Nanobody substitutions against uroporphyrin-III C-methyltransferase

Target sequence: MEHGIRIERVYSLAPGETGYRILVDRLWPRGISKAKLALDFWAKDLAPTPELRKWFSHRADRFEEFQTRYLAQLDAYDGANNFCTMCSDVLRNHDVLLLYAAKDEHNNQAVVLQAWLRQRLHR

Starting nanobody, numbered sequentially along the chain: QVQLVESGGGLVRTGGSLRLSCAASGSLSGNHLWKWYRQAPGLQREWIATIFSSGKTAYASSVEGRFTGSRENEETVYLYLNNLEPEDTAVYYCEVLLLRDWVTYWGQGTQVTVSS

The two are predicted to dock like this:
């Protein structure tokens, strides 16, 4: 397995950063043009629901419960198998690069999605 | 409804090359990707390539280095088959997957026959 699943904050993304770019936010990040982000797939339906995001409110003390609830959302998503298959195709030749806007680089939805995707793909 | 038409198949000698195309007869609005498969007589359909809307590509190990996919425009992709061998003889199919709702469309296939 030469390629892996990486995470990067949209505001820290280096020019020319490689990988298949998947945005995991329901709202477009402020201050970034579509041309600059050069997104390959906007995974709005995989992002936390508005209700879950509002409840979480970026509170680190809620992250363990957020992780549990978000994993349940991902497991129940009708498109989960299709998304996993697409990522498996990508990984034949490219990294999967999960993008997020949140300031907290450790306690965010992209960290949870990365772990979930690695488990589904046995990586 | 979208209809896909593969073309460019035919008879070619070992070591030869072909260019297959897959064209959509309707609009493919929204983000999508293209896949190529093949099915040899008596065998299961085999995935061989994916062409993403950005132009990025991925290949099965059985064809990597010999086959190249490319995107011409929103409705057309190519598959270049190089250094063909008799075991590449198959019907080649394209599939389009719409990423908004994961709806898929299939073509009818084009025959590739590689003679010694």
């Amino acid at each position: 397995m030469e390629h892996g699943i990486r995470i990067e904050r949209v505001y820290s993304l280096a020019p020319g950063e490689t990988g298949y770019r998947i945005l995991v936010d329901r709202l477009w990040p402020r201050g970034i043009s579509k041309a600059k982000l050069a997104l390959d797939f906007w995974a709005k339906d995989l992002a936390p629901t508005p209700e879950l995001r509002k409840w979480f409110s970026h509170r680190a003390d809620r992250f363990e419960e957020f992780q549990t609830r978000y994993l349940a959302q991902l497991d129940a998503y009708d498109g989960a198998n299709n998304f996993c298959t697409m990522c498996s195709d990508v990984l034949r030749n490219h990294d999967v690069l999960l993008l997020y806007a949140a300031k907290d680089e450790h306690n965010n939805q992209a960290v949870v999605l990365q772990a979930w995707l690695r488990q589904r793909l046995h990586r | 409804q979208v209809q896909l038409v593969e073309s460019g198949g035919g008879l070619v000698r070992t070591g030869g090359s072909l260019r297959l195309s897959c064209a959509a007869s309707g609009s493919l609005s929204g983000n999508h990707l293209w896949k190529w498969y093949r099915q040899a007589p008596g065998l299961q359909r085999e995935w061989i390539a994916t062409i993403f809307s950005s132009g990025k590509t991925a290949y099965a190990s059985s064809v990597e280095g010999r086959f190249t996919g490319s995107r011409e425009n929103e409705e057309t992709v190519y598959l270049y088959l190089n250094n063909l061998e008799p075991e590449d003889t198959a019907v080649y199919y394209c599939e389009v997957l719409l990423l908004r709702d994961w709806v898929t469309y299939w073509g009818q296939g084009t025959q590739v026959t590689v003679s010694s």

All structures here, and every gain, loss or tie in binding, are computed rather than measured.

1. Binder Phe52, in CDR2, rests against the target's Tyr20, Asp89 and Val90. Does the F52L variant hold the target as well as the starting design? Prediction: No, it holds far less well. No reliable binding position emerges, suggesting that leucine cannot replace the broad, flat ring.

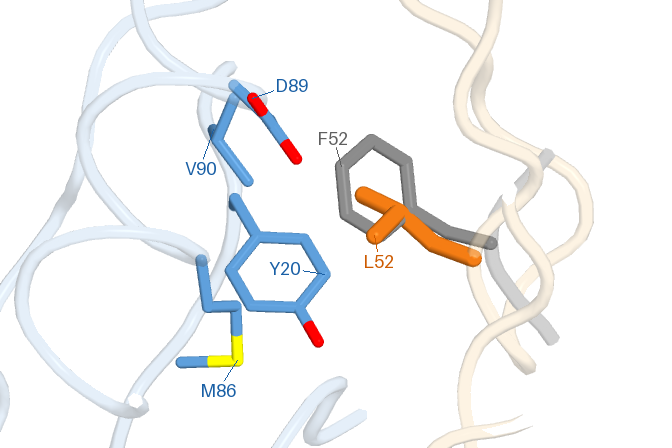
F52L near target Tyr20, Met86, Asp89 and Val90, with the old side chain gray, the new one orange and target residues blue. The close-ups each come from a single predicted structure, whose polar contacts are dashed; the discussion ignores those that don't recur across predictions.

2. F52W puts a larger ring in the same spot, beside target Tyr20 and Val90. Could it give a tighter hold? Prediction: No, a much looser one. Placement is again uncertain. With both smaller and larger replacements faring poorly, the site probably fits phenylalanine closely.

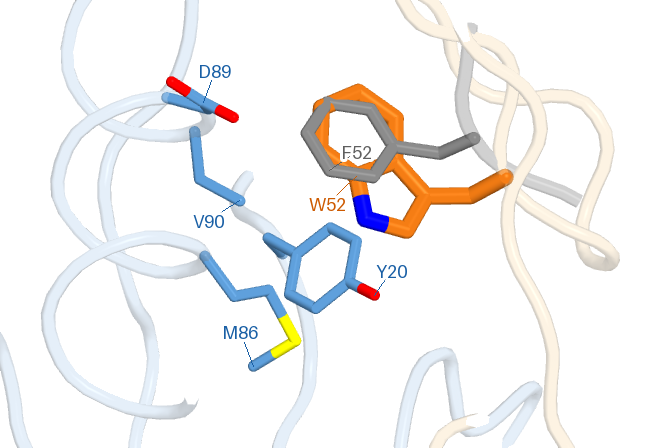
F52W near target Tyr20, Met86, Asp89 and Val90.

3. Binder Ala58, in CDR2, only grazes target Asp89, Arg92 and Asn93. Does A58H cost any binding? Prediction: Yes, a great deal is lost. The variant finds no dependable fit, perhaps because histidine needs more room than this spot beside the target helix allows.

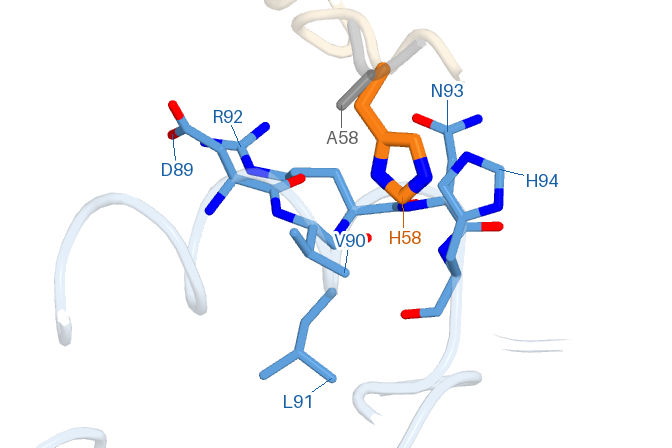
A58H laid onto the earlier design's pose, near target Asp89 through His94.

4. Binder Thr57, in CDR2, hydrogen-bonds through its backbone to target His94. Is T57V a gain-of-binding variant? Prediction: No, it loses binding. The backbone bond survives, so the contacts do not explain the loss. Threonine's hydroxyl may suit the loop or surrounding water better than a methyl group does.

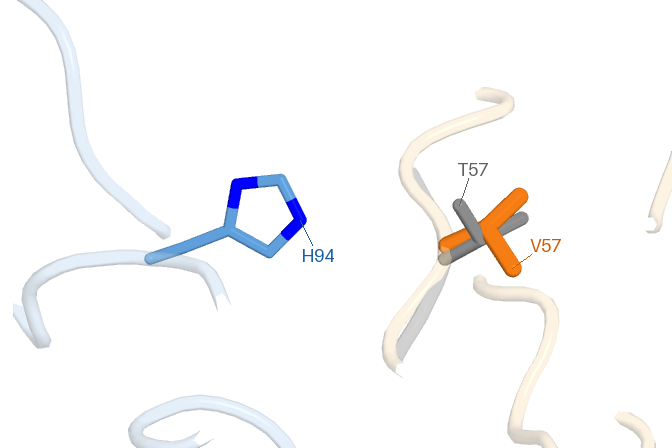
T57V beside target His94.

5. Binder Leu99, in CDR3, lies against target Phe41 and Met86. Does the L99W variant hold on as well as before? Prediction: No, far less well. It cannot be placed with confidence. Tryptophan shares leucine's affinity for nonpolar surfaces but is probably too bulky here.

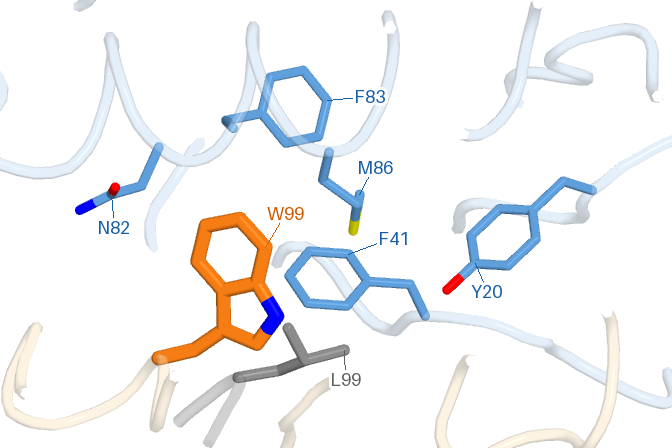
L99W near target Tyr20, Phe41, Asn82, Phe83 and Met86.

6. Binder Val103, in CDR3, makes no lasting contact with the target. Could V103S tighten the hold? Prediction: Yes, a tighter hold, and this variant becomes the running best. Serine makes no lasting contact either, so any benefit is presumably indirect, perhaps through the shape of the loop.

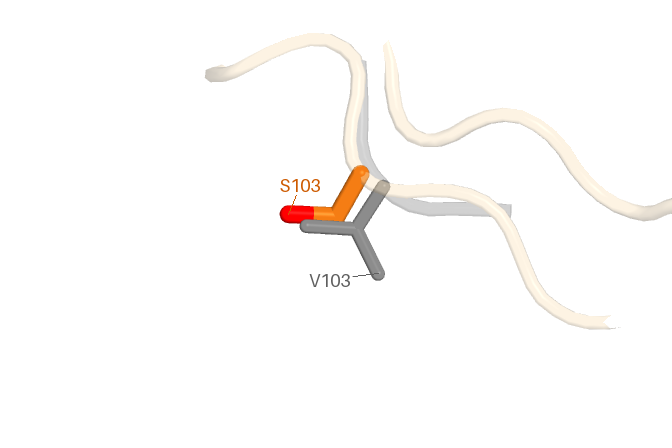
V103S, with no target residue close enough to draw.

7. Neighboring binder Thr104 also sits clear of the target. Does T104S cost any binding relative to the running best? Prediction: No, it gains binding and is carried forward with V103S. Ser104 remains out of contact, and binder Trp102 loses its touch on target Gly79. The contacts offer no explanation, though removing a branched side chain may let CDR3 settle differently.

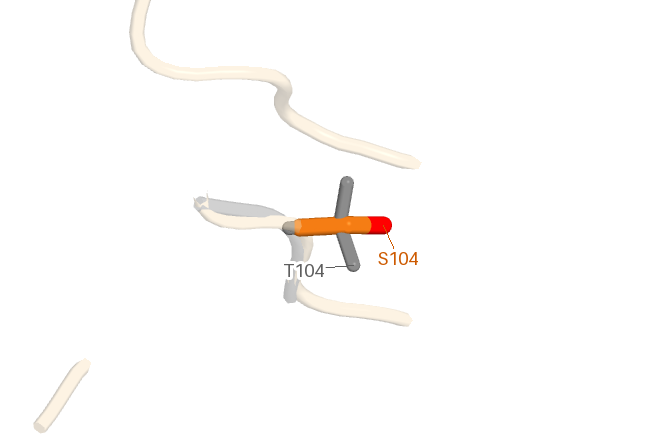
T104S, with no target residue close enough to draw.

8. Binder Leu33, in CDR1, leans on target Met86. Should L33W count as a gain-of-binding variant? Prediction: No, it loses heavily. Trp33 keeps Met86, reaches Val90 and hydrogen-bonds to Tyr20 on the target. However, hydrogen bonds disappear between binder Thr50 and target Asp89, and between binder Asn31 and the target's Asp40 backbone. The double ring seems to make room by displacing its neighbors.

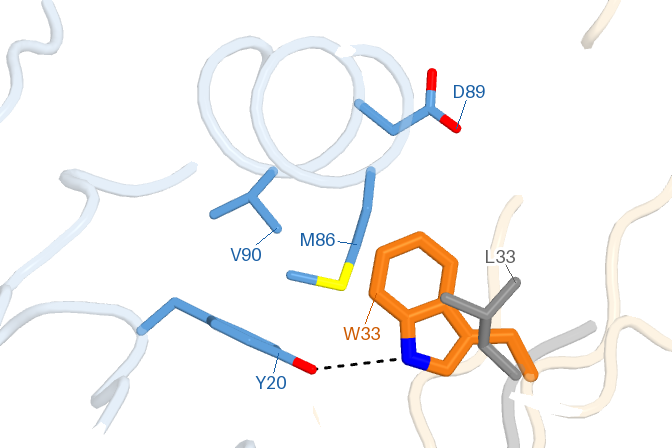
L33W near target Tyr20, Met86, Asp89 and Val90.

9. Binder Asp101, in CDR3, has no steady partner on the target. Does the D101G variant hold on as well as the running best? Prediction: No, it holds less well. Glycine has no steady partner either. Its extra backbone freedom may make the loop harder to keep in a binding shape.

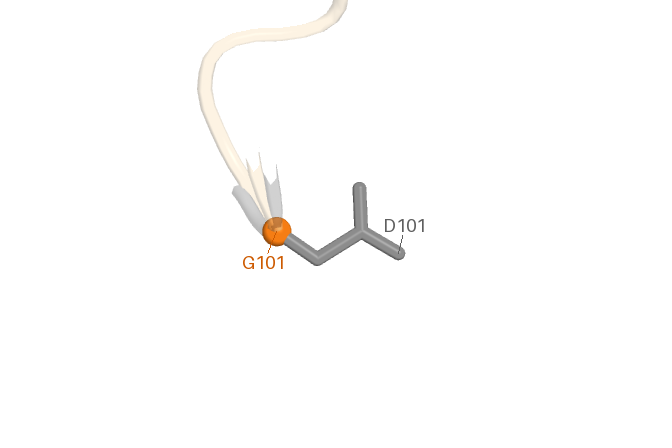
D101G, with no target residue close enough to draw.

10. A58I replaces the binder alanine that skims target Asp89, Arg92 and Asn93. Could it give a tighter hold? Prediction: No, a much looser one. Ile58 meets target Tyr20, Asp89 and Val90, but Asp89 loses its salt bridge to binder Lys35 and its hydrogen bond to binder Thr50. As with histidine, the likely trouble is bulk, which here appears to shift the binder.

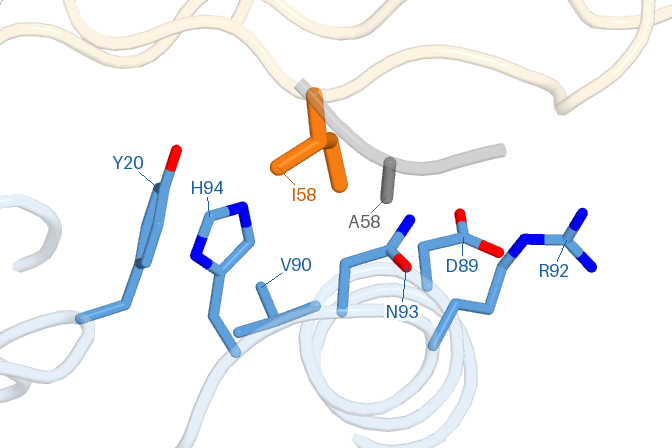
A58I near target Tyr20, Asp89, Val90, Arg92, Asn93 and His94.

11. L33F and W102S come together. Binder Leu33 touches target Met86, while binder Trp102, in CDR3, covers target Phe41, Asn82, Phe83 and Met86 and hydrogen-bonds to Tyr77. Does the pair cost any binding? Prediction: No, it gains binding and becomes the running best. Phe33 spreads over target Asn82, Thr85 and Met86, and Ser102 hydrogen-bonds to the target's Asp78 backbone through both its backbone and its side chain. A single ring at 33 may fit where tryptophan did not, and a smaller residue at 102 may let CDR3 approach closely. Neither substitution is tested alone, so the credit cannot be divided.

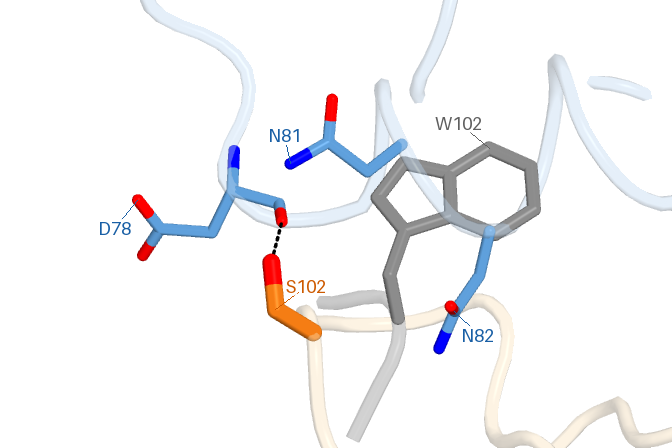
W102S near target Asp78, Asn81 and Asn82, with the old binder laid onto the new pose.

12. Binder Asp101 now brushes target Asp78, Gly79 and Asn82. Is D101S a gain-of-binding variant? Prediction: No, it is about neutral and is not kept. The Ser101 backbone bonds to target Asn82, and binder Arg100 forms a salt bridge with target Asp45. Meanwhile binder Phe33 slips off Asn82 and the Ser102 side chain releases Asp78, so gains and losses may cancel.

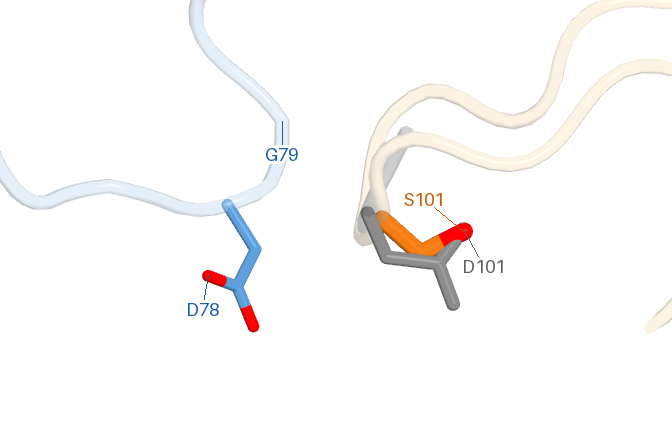
D101S near target Asp78 and Gly79.

13. Binder Ser102 holds the target's Asp78 backbone with its own backbone and its hydroxyl. Does the S102A variant hold on as well? Prediction: Yes, about as well, and the running best stays unchanged. Alanine retains the bond between the backbones, which suggests that the hydroxyl is dispensable.

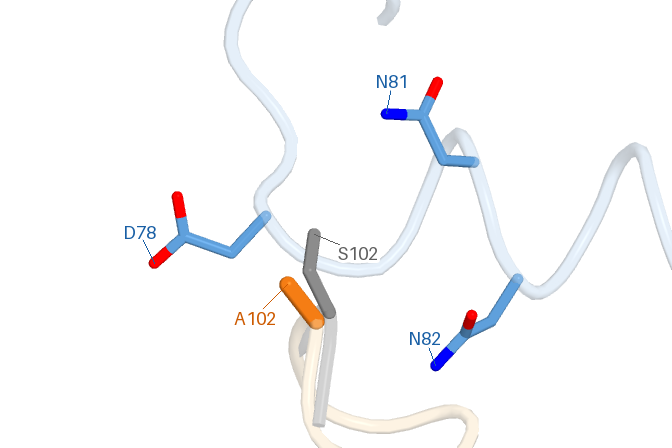
S102A near target Asp78, Asn81 and Asn82.

14. In binder CDR3, Leu97 touches target Asn82, and Asp101 lightly meets Asp78, Gly79 and Asn82. Could L97F with D101P tighten the hold? Prediction: No, the hold stays similar, and neither is kept. Phe97 extends to target Thr85, Pro101 rests on Asp78, and the Arg100 salt bridge to Asp45 reappears, but binder Leu99 loses its backbone bond to target Tyr77. This looks like an even trade, though the separate effects are unknown.

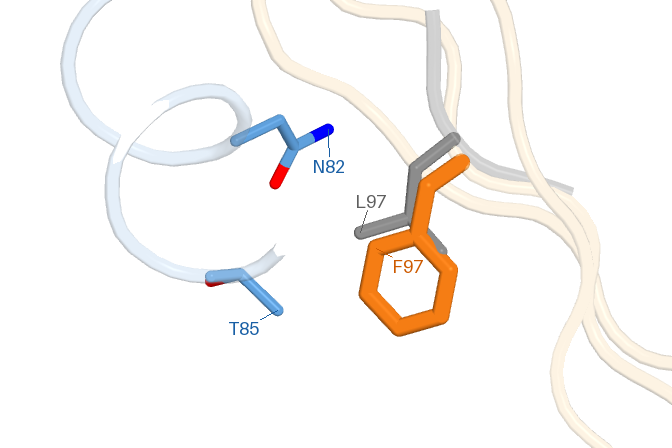
L97F near target Asn82 and Thr85.

15. Binder Phe33 lies across target Asn82, Thr85 and Met86. Does F33R cost any binding? Prediction: Yes, a great deal is lost. No convincing complex forms. A long, charged side chain is probably a poor match for the nonpolar surface of Met86, despite the acidic Asp89 nearby.

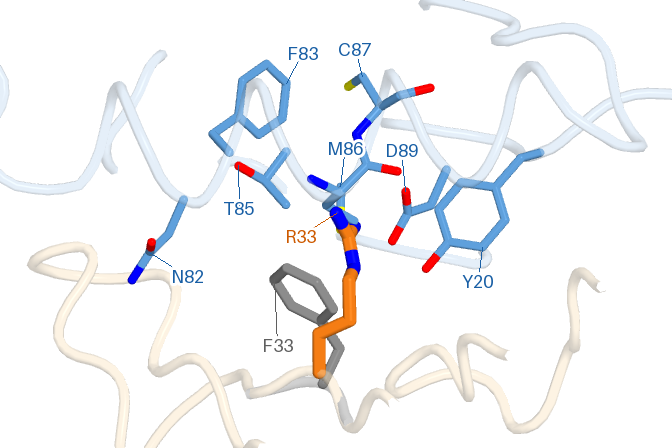
F33R laid onto the earlier design's pose, near target Tyr20, Asn82, Phe83, Thr85, Met86, Cys87 and Asp89.

16. D101L puts a nonpolar side chain where binder Asp101 grazes target Asp78, Gly79 and Asn82. Is it a gain-of-binding variant? Prediction: No, it is about neutral and is not kept. The Leu101 backbone bonds to target Asn82 and binder Arg100 again pairs with Asp45, while binder Phe33 and Leu99 lose touch with Asn82. Side-chain chemistry seems to matter little here, although glycine fared worse in an earlier design.

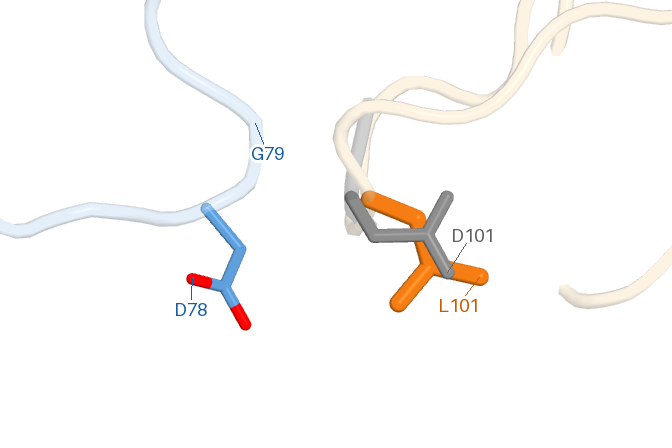
D101L near target Asp78 and Gly79.

The best design overall is variant 11, which carries L33F, W102S, V103S and T104S and is predicted to bind far better than the starting nanobody.

Final sequence: QVQLVESGGGLVRTGGSLRLSCAASGSLSGNHFWKWYRQAPGLQREWIATIFSSGKTAYASSVEGRFTGSRENEETVYLYLNNLEPEDTAVYYCEVLLLRDSSSYWGQGTQVTVSS

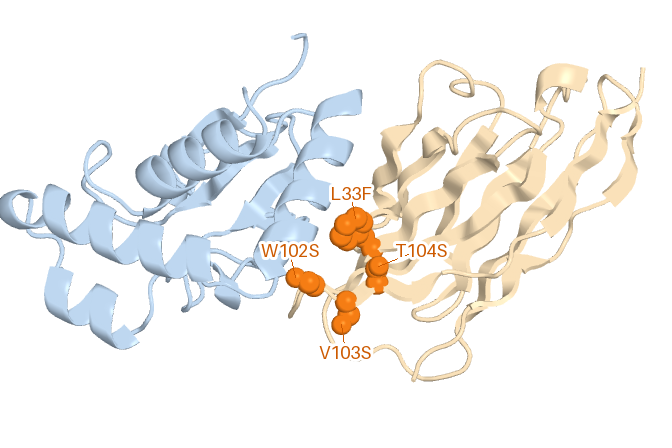
The final complex, with the target pale blue, the binder pale orange and side chains that differ from the start as orange spheres.

For this target, the predictions favor closely fitted nonpolar side chains around Tyr20, Phe41, Met86 and Val90: phenylalanine at binder position 52, leucine at 99, and a moderately sized hydrophobic residue at 33, phenylalanine in the best design. The target's acidic groups take polar partners, with binder Lys35 and Thr50 at Asp89, and Ser54 and Lys56 at Asp40.

Backbone hydrogen bonds secure the edges. Binder Thr57 and Tyr59 meet target His94 and Asn93, while CDR3 meets Tyr77, Asp78 and Asn82. The predictions favor keeping threonine at 57 and alanine at 58, with serine or alanine at 102 alongside Phe33, and serine at 103 and 104.

They argue against tryptophan at 33, 52 or 99, leucine at 52, arginine at 33, bulk at 58 and glycine at the otherwise tolerant 101. Added contacts are not expected to help when they displace the binder's hold on Asp89.